# Mutating a nanobody against an ABM domain protein

The target, an ABM domain-containing protein from Alphaproteobacteria (possibly just one domain of it): MICRYAFFVGTVREGMDEAMRDYVMETMLPLWRRFDGAEQVRVLFGVEQDPDGDPIPLVLAISYQDEAAMNKALESPARYEAKELLPGFFERFLDGHLLHYVMEINSFEPDRS

The starting nanobody: DVQLVESGGGLVQAGGSLRLSCAASGFTFSDYYTYWGRQAPGKGREWVSGITAFSIITAYASSVKGRFTISRDNAKNTLYLQMNNLKPEDTALYYCARAELTGGELSSYWGQGTQVTVSS

Predicted starting complex, target first:
């Protein structure tokens, strides 16, 4: 299992927090959910951060069985449609930039003690 | 050379309509997300409306939603803004722009704009 993280790094433009969250959930998320081979789609909104850290108001996390499944998803029509929305997202909502990280997932249940 | 040339601005009475056009040249217009912005006197630029390369998705600022309609004609390399029920607060310099995200960084190119003035 791997996850491709998209970190939306920067400052949300003045007065745009609610509009950004609505746009993400109503317009961008339906496209992200149509990525071929995706195992799970998580939308993460920032709620608190260290004061010296770079602001990260939004993270998209999409998990895949393996790298081959991820590469197939990145070539799907829905992925190109979602990518096309990114310039407009930054123009409207976010003074910042986009970083991607692909990470191996190792999941465990917490101890009950 | 990349060029975006706006036209169709002018003086109009409140409640009236205008149709703006933006002629694109010097790049493959059909490859780009495009948008309209505006700048009122003494104010910063405001994003107004955007459209995907193949018109699948459109978006509007809350102040214009229901009154303005963005469209594009990729065969004519032209972006449009139909503005209905115009209000004095719509008075601004209107510009079209292309936007691109390269290596995670936004870059935008915009035209010089066309003036829209709405009188009461």
């Amino acid at each position: 299992m791997i996850c491709r993280y998209a970190f939306f790094v920067g400052t949300v433009r003045e007065g745009m927090d609610e509009a950004m969250r609505d746009y993400v959930m109503e317009t961008m998320l339906p496209l992200w959910r149509r990525f071929d081979g995706a195992e799970q789609v998580r939308v993460l909104f920032g709620v608190e951060q260290d004061p010296d850290g770079d602001p990260i108001p939004l993270v998209l996390a999409i998990s895949y069985q393996d790298e081959a499944a991820m590469n197939k998803a990145l070539e799907s029509p829905a992925r190109y449609e979602a990518k096309e929305l990114l310039p407009g997202f930054f123009e409207r909502f976010l003074d910042g930039h986009l970083l991607h990280y692909v990470m191996e997932i190792n999941s465990f249940e917490p101890d009950r003690s | 050379d990349v060029q975006l040339v706006e036209s169709g601005g002018g003086l109009v009475q409140a409640g009236g309509s205008l149709r703006l056009s933006c002629a694109a040249s010097g790049f493959t217009f059909s490859d780009y997300y495009t948008y309209w912005g505006r700048q009122a006197p003494g104010k910063g630029r405001e994003w107004v409306s955007g459209i995907t390369a193949f018109s699948i998705i459109t978006a509007y600022a809350s102040s214009v939603k229901g009154r303005f309609t963005i469209s594009r004609d990729n065969a004519k390399n032209t972006l449009y803004l139909q503005m209905n029920n115009l209000k004095p607060e719509d008075t601004a310099l209107y510009y079209c722009a292309r936007a691109e995200l390269t290596g995670g960084e936004l870059s935008s190119y915009w035209g010089q704009g066309t003036q829209v003035t709405v009188s009461s």

The site was mostly a helical stretch of the target, from Glu81 to Arg92, where the nonpolar Leu85, Leu86, Pro87 and Phe90 lay among the acidic Glu81, Glu84 and Glu91. The binder's CDR2 covered the Glu81 end, CDR1 met Gly88 and Glu91, and the framework reached Arg92. CDR3 lay across the target's nonpolar patch around Phe90 and formed a backbone hydrogen bond with Leu98 in an adjacent strand.

All structures and changes in binding here were computed, and none was measured. Each mutant was built on the running best and compared with it. Numbering is sequential along each chain and follows no antibody scheme.

## The two ends of the helical stretch

Predicted affinity for the target after S108T was essentially unchanged. Ser108, late in the binder's CDR3, had only grazed target Glu91, whereas threonine rested against it and formed a hydrogen bond. Binder Ile57 also picked up a contact with target Thr27. These additions brought no clear benefit, so the starting design remained the running best.

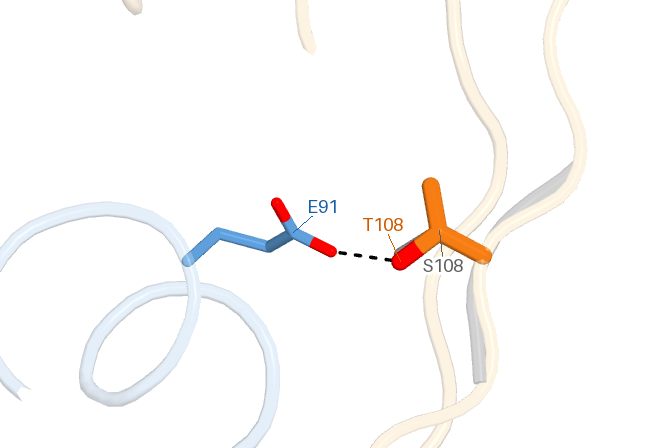
S108T beside target Glu91, with the old side chain in gray, the new one in orange and the target in blue. Each close-up shows one of several predicted models, with close polar atoms joined by dashes; only those that persist from model to model count as bonds in the text.

After A53P, the binder showed a predicted gain in affinity over the running best. In CDR2, Ala53 had made a backbone hydrogen bond to target Glu84. Proline, which has no backbone NH, traded that bond for close contact with the same residue. Its ring may have covered the glutamate's side chain better than a lone methyl group could. A53P was carried forward.

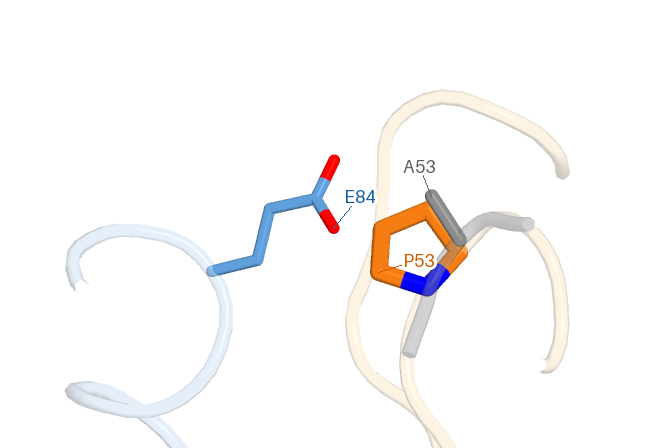
A53P with target Glu84.

## CDR3 around target Pro87

L106F seemed, in the prediction, to hurt binding badly. Binder Leu106 had nestled against target Pro87, Phe90 and Glu91, but with phenylalanine the complex could not be modelled reliably, leaving no new contacts to inspect. A plausible reading is that a flat, rigid ring did not fit a space that suited branched leucine. Leu106 stayed.

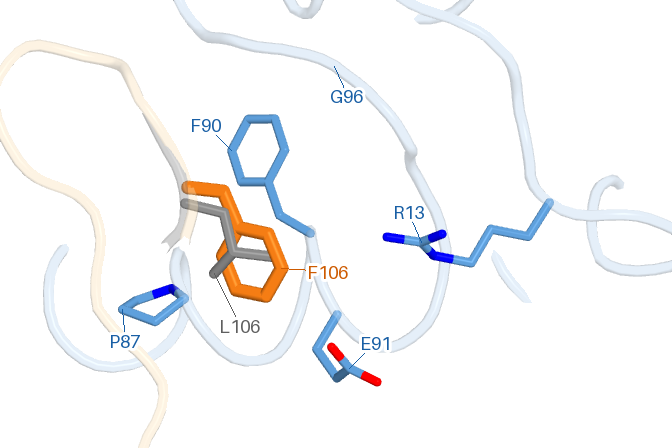
L106F among target Arg13, Pro87, Phe90, Glu91 and Gly96.

For the E100Y mutant, computed affinity declined steeply. Binder Glu100 had made only glancing contact with target Pro87, and the tyrosine version had no trustworthy placement on the target. So slight a contact does not explain the loss, though an effect on the shape of CDR3 is possible. The mutation was dropped.

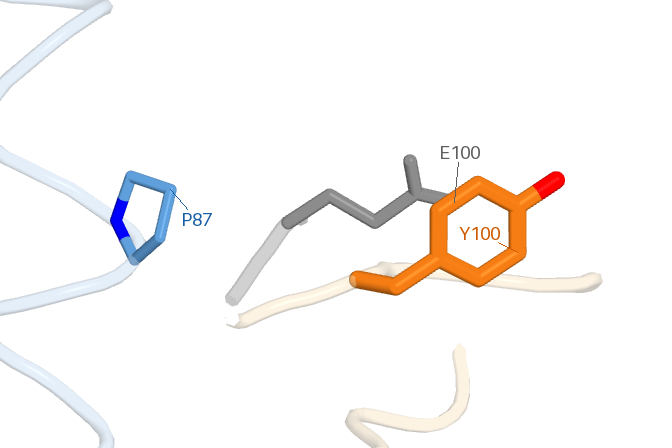
E100Y near target Pro87, with the mutant laid onto the earlier design's pose.

Modelled affinity after A99V was greatly reduced. Binder Ala99 had just brushed target Pro87, while valine pressed against both Pro87 and Glu91, and the nanobody shifted on the target. Binder Tyr33 left target Pro87 and gained Leu85, binder Leu101 lost target Leu86, and the backbone hydrogen bond from binder Tyr60 to target Arg92 disappeared.

A new contact between binder Ile57 and target Leu31, and a salt bridge between binder Lys65 and target Glu26, did not make up for this. The base of CDR3 probably had too little room for a branched side chain, and alanine was kept.

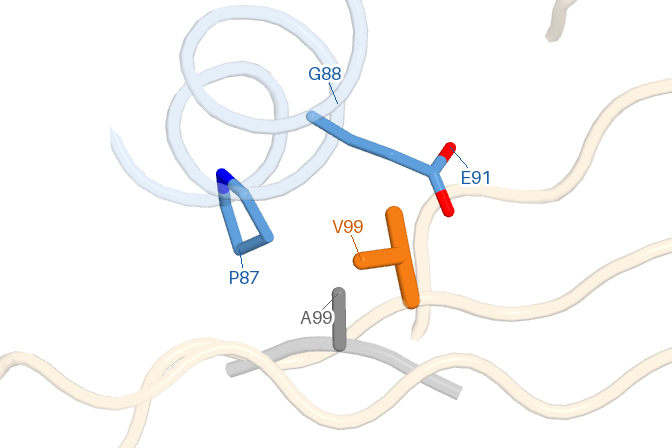
A99V with target Pro87, Gly88 and Glu91.

## CDR3 beside the strand

After E105R, the binder was predicted to gain affinity over the running best. Both glutamate and arginine at this CDR3 position lay against target His97, so the contacts alone do not explain the gain. Arginine's flat guanidinium group may have sat better against the histidine ring, or removing a negative charge may have helped near an acidic site. E105R was carried forward alongside A53P.

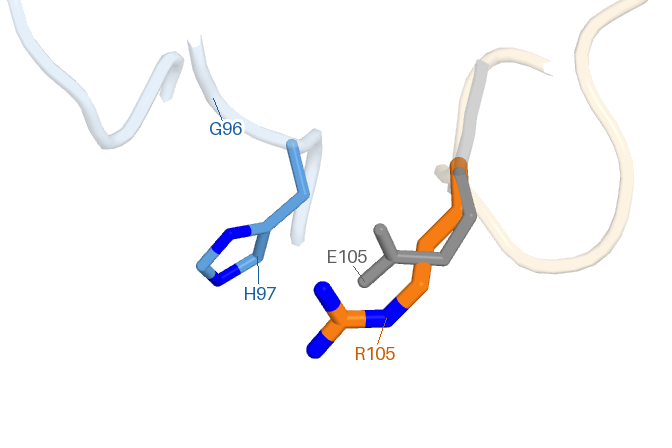
E105R next to target Gly96 and His97.

R105S appeared to hurt predicted binding. Where binder Arg105 had leaned on target His97, the short serine scarcely reached it. Since serine also lacks a negative charge, this suggested that arginine offered something through its reach or its own charge. Arg105 was retained.

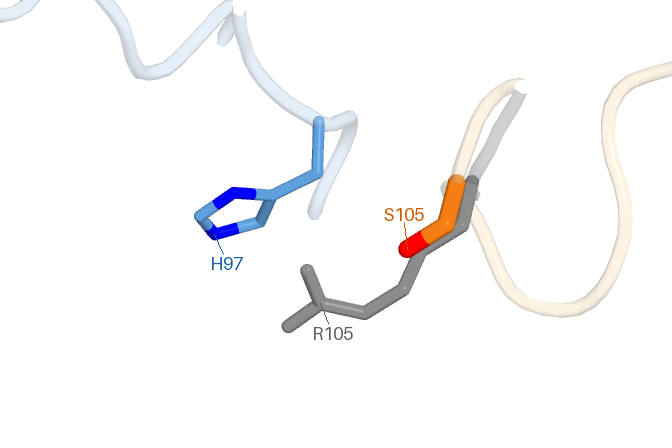
R105S with target His97.

## CDR1 and CDR2 facing the glutamates

For the Y35R mutant, predicted affinity fell sharply. Tyr35, in the binder's CDR1, had lain against target Glu91 and hydrogen-bonded to it. Arginine kept the contact and formed a salt bridge, and binder Trp47 also came against that glutamate. However, hydrogen bonds present in the running best were lost, from binder Ser108 to target Glu91 and from the backbone of binder Tyr60 to target Arg92. The charge pair apparently could not replace an arrangement organized around the tyrosine, which stayed.

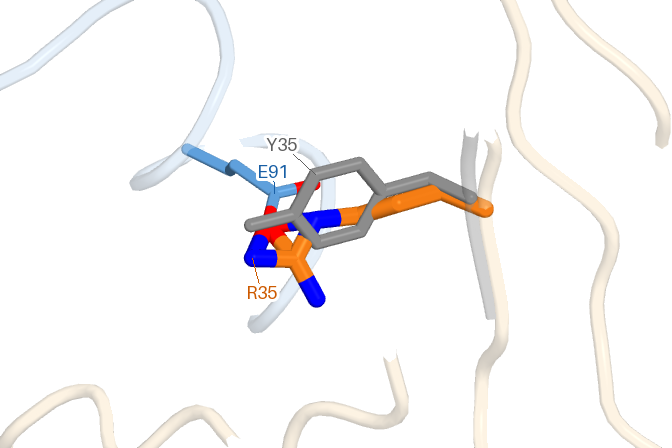
Y35R facing target Glu91.

Computed affinity after I57V was about the same. Ile57, in the binder's CDR2, had touched target Thr27 and Leu85, and valine, one carbon smaller, kept only Leu85. The Thr27 contact therefore seemed to be worth little. The running best did not change.

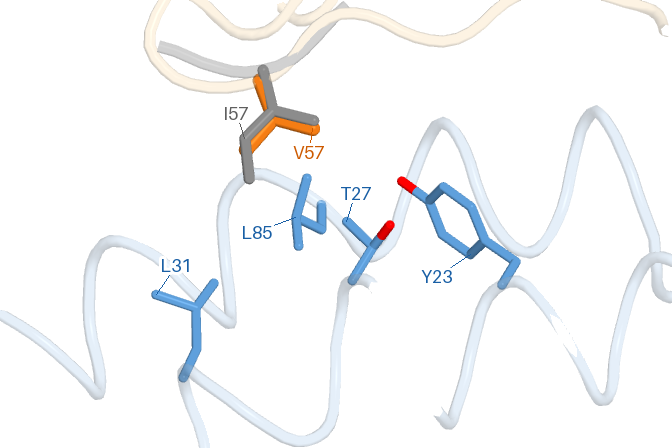
I57V among target Tyr23, Thr27, Leu31 and Leu85.

After I57H, the binder showed higher modelled affinity than the running best. Like valine, histidine gave up target Thr27 and held on to Leu85, but it also reached target Glu81 and hydrogen-bonded to it. An imidazole ring offers both a flat face for a leucine and an NH for a carboxylate, which probably suited this boundary between nonpolar and acidic surface. I57H joined A53P and E105R.

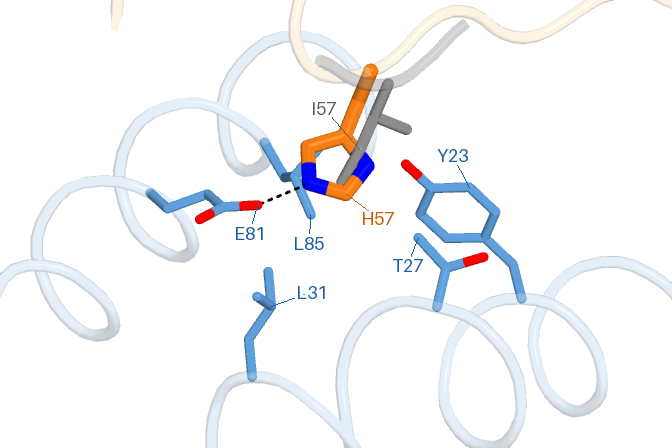
I57H with target Tyr23, Thr27, Leu31, Glu81 and Leu85.

## CDR3 across the strand and the nonpolar patch

G104W looked binding-neutral in the prediction. Binder Gly104 had made the backbone-to-backbone hydrogen bond with target Leu98, and tryptophan preserved it while spreading over target Lys83, Leu98 and His100. Meanwhile, binder Leu101 lost target Leu98 and gained Pro87. The extra surface may have been offset by that rearrangement, and glycine was kept.

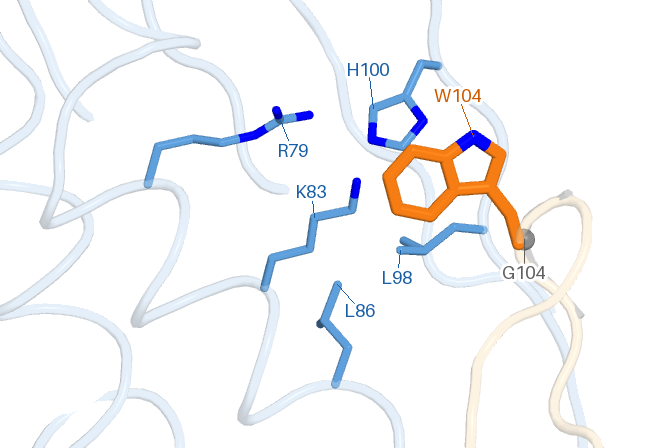
G104W with target Arg79, Lys83, Leu86, Leu98 and His100.

For the R105H mutant, expected affinity held steady. Histidine lay against target His97 as arginine had. Because histidine is mostly uncharged at neutral pH, a positive charge was probably not essential here. Taken with glutamate and serine, the result pointed to a side chain that was large enough to reach the target's ring and was not acidic. Arg105 remained in the running best.

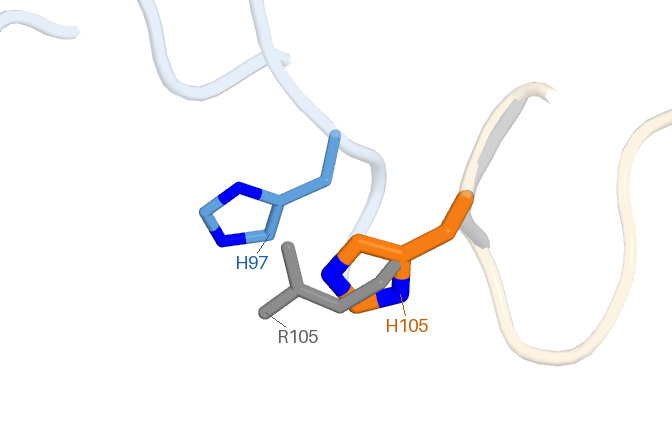
R105H beside target His97.

Predicted affinity after L101W was much lower. Binder Leu101 had sat among target Leu86, Phe90 and Leu98, where helix and strand meet. Tryptophan touched all of these and added Pro87, so the contacts by themselves do not account for the drop. The bulky indole may have fitted the hollow poorly even while touching more of its rim. Leucine stayed.

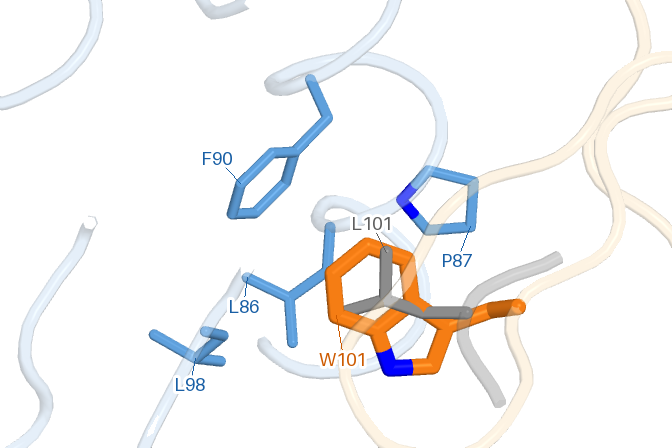
L101W among target Leu86, Pro87, Phe90 and Leu98.

After L106K, the binder showed a computed loss in affinity relative to the running best. Lysine kept leucine's contacts with target Phe90 and Glu91 and formed a salt bridge to the latter, but it lost Pro87 and brought its positive charge close to target Arg13. Binder Leu101 also slipped off target Leu98. Repulsion and poorer nonpolar contact probably outweighed the salt bridge, so Leu106 was again kept.

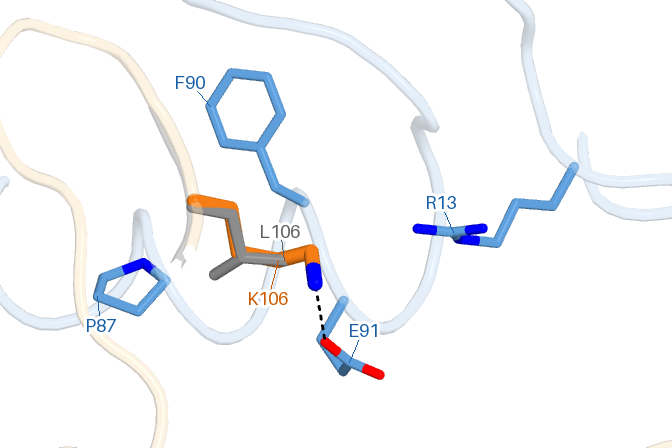
L106K with target Arg13, Pro87, Phe90 and Glu91.

## The flanks of the site, in CDR2 and CDR3

H57R seemed to hurt modelled binding severely. Arginine replaced histidine's hydrogen bond to target Glu81 with a salt bridge, stayed on Leu85 and extended to Leu31. Its CDR2 neighbours lost contacts, however: binder Thr52 came off target Glu84, and binder Ile56 came off target Glu81. Accommodating the longer side chain may have unseated the loop. His57 was retained.

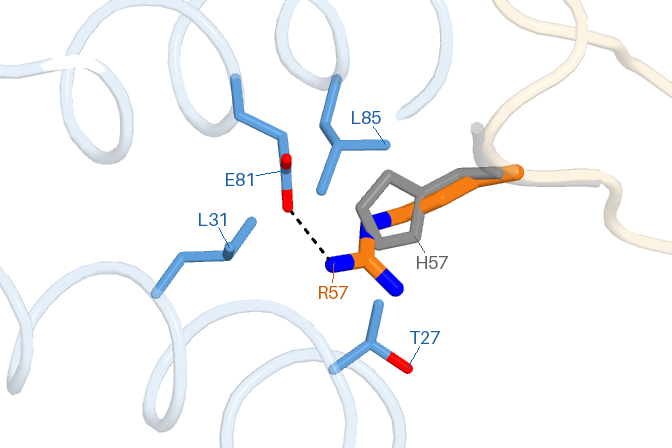
H57R among target Thr27, Leu31, Glu81 and Leu85.

For the F54L mutant, predicted affinity stayed roughly level. Phe54, in the binder's CDR2, had only skimmed target Glu84, and leucine made no consistent contact with the target. The side chain seemed to contribute little to the interface, and the mutation was not taken up.

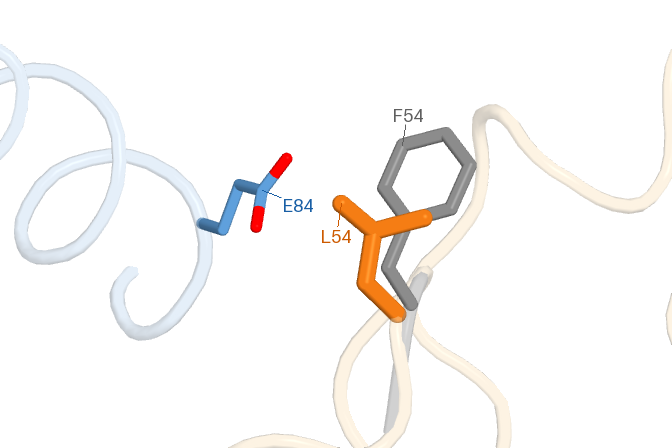
F54L near target Glu84.

Expected affinity after R105P was heavily reduced. Binder Arg105 had rested on target His97, but the proline mutant gave no dependable bound arrangement. Proline restricts the backbone, and here it directly followed binder Gly104, whose backbone bonded to target Leu98. It may have distorted that pairing as well as removing the long side chain. Arginine stayed.

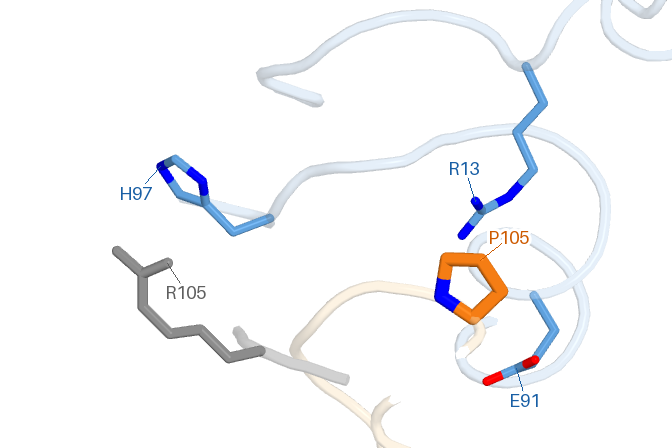
R105P with target Arg13, Glu91 and His97, the mutant laid onto the earlier design's pose.

After P53Y, the binder was predicted to be on a par with the running best. Tyrosine kept proline's contact with target Glu84, and the backbones of binder Tyr53, Phe54 and Ser55 hydrogen-bonded to that glutamate. Binder Ser55 gained a contact with target Glu81 as binder Ile56 lost its own. The added bonds gave no net advantage, so proline was kept. What proline and tyrosine shared, and alanine lacked, was close packing against target Glu84, which may be what mattered here.

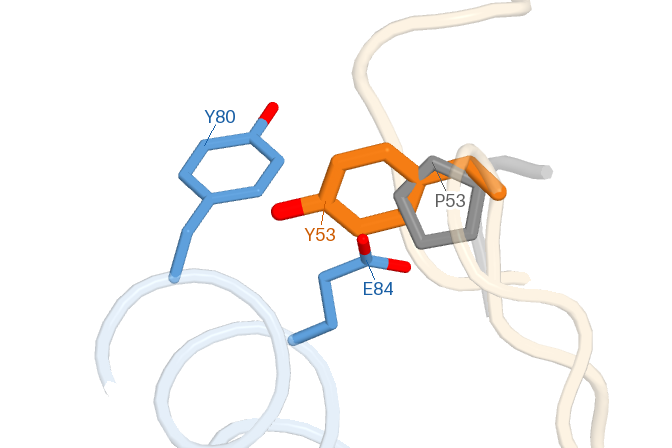
P53Y with target Tyr80 and Glu84.

## The interface as a whole

The best design overall carried A53P, I57H and E105R. Its predicted binding was far better than that of the starting nanobody, and its interface was modelled with confidence.

Its sequence: DVQLVESGGGLVQAGGSLRLSCAASGFTFSDYYTYWGRQAPGKGREWVSGITPFSIHTAYASSVKGRFTISRDNAKNTLYLQMNNLKPEDTALYYCARAELTGGRLSSYWGQGTQVTVSS

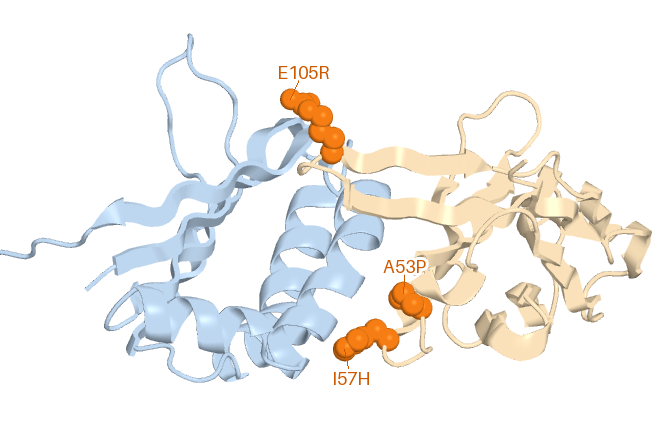
The whole final complex, with the target in pale blue, the binder in pale orange and the side chains that differ from the start as orange spheres.

At the centre of the interface, the predictions favored leucines at binder positions 101 and 106, covering the target's Leu86, Pro87, Phe90 and Leu98, with a small alanine at binder position 99 and binder Tyr35 hydrogen-bonded to target Glu91. Binder Tyr33, Trp47, Thr52 and Ile56 also lined the interface, but they were never varied.

On the flanks, the predictions favored a residue at binder position 53 that could lie against target Glu84, either proline or tyrosine, and a histidine at 57 to span target Glu81 and Leu85. Binder position 105 did best with a sizeable, non-acidic side chain, arginine or histidine, against target His97. Binder positions 54, 104 and 108 tolerated the substitutions tried, with the backbone bond from 104 to target Leu98 left intact.

The changes to avoid in the binder, by these predictions, were extra bulk at 99, large aromatic rings at 100, 101 or 106, and serine or proline at 105. Simply pairing the target's glutamates with positive charges was also disfavored: arginine at binder positions 35 or 57 and lysine at 106 each made a salt bridge, but each cost neighbouring contacts and lowered predicted affinity.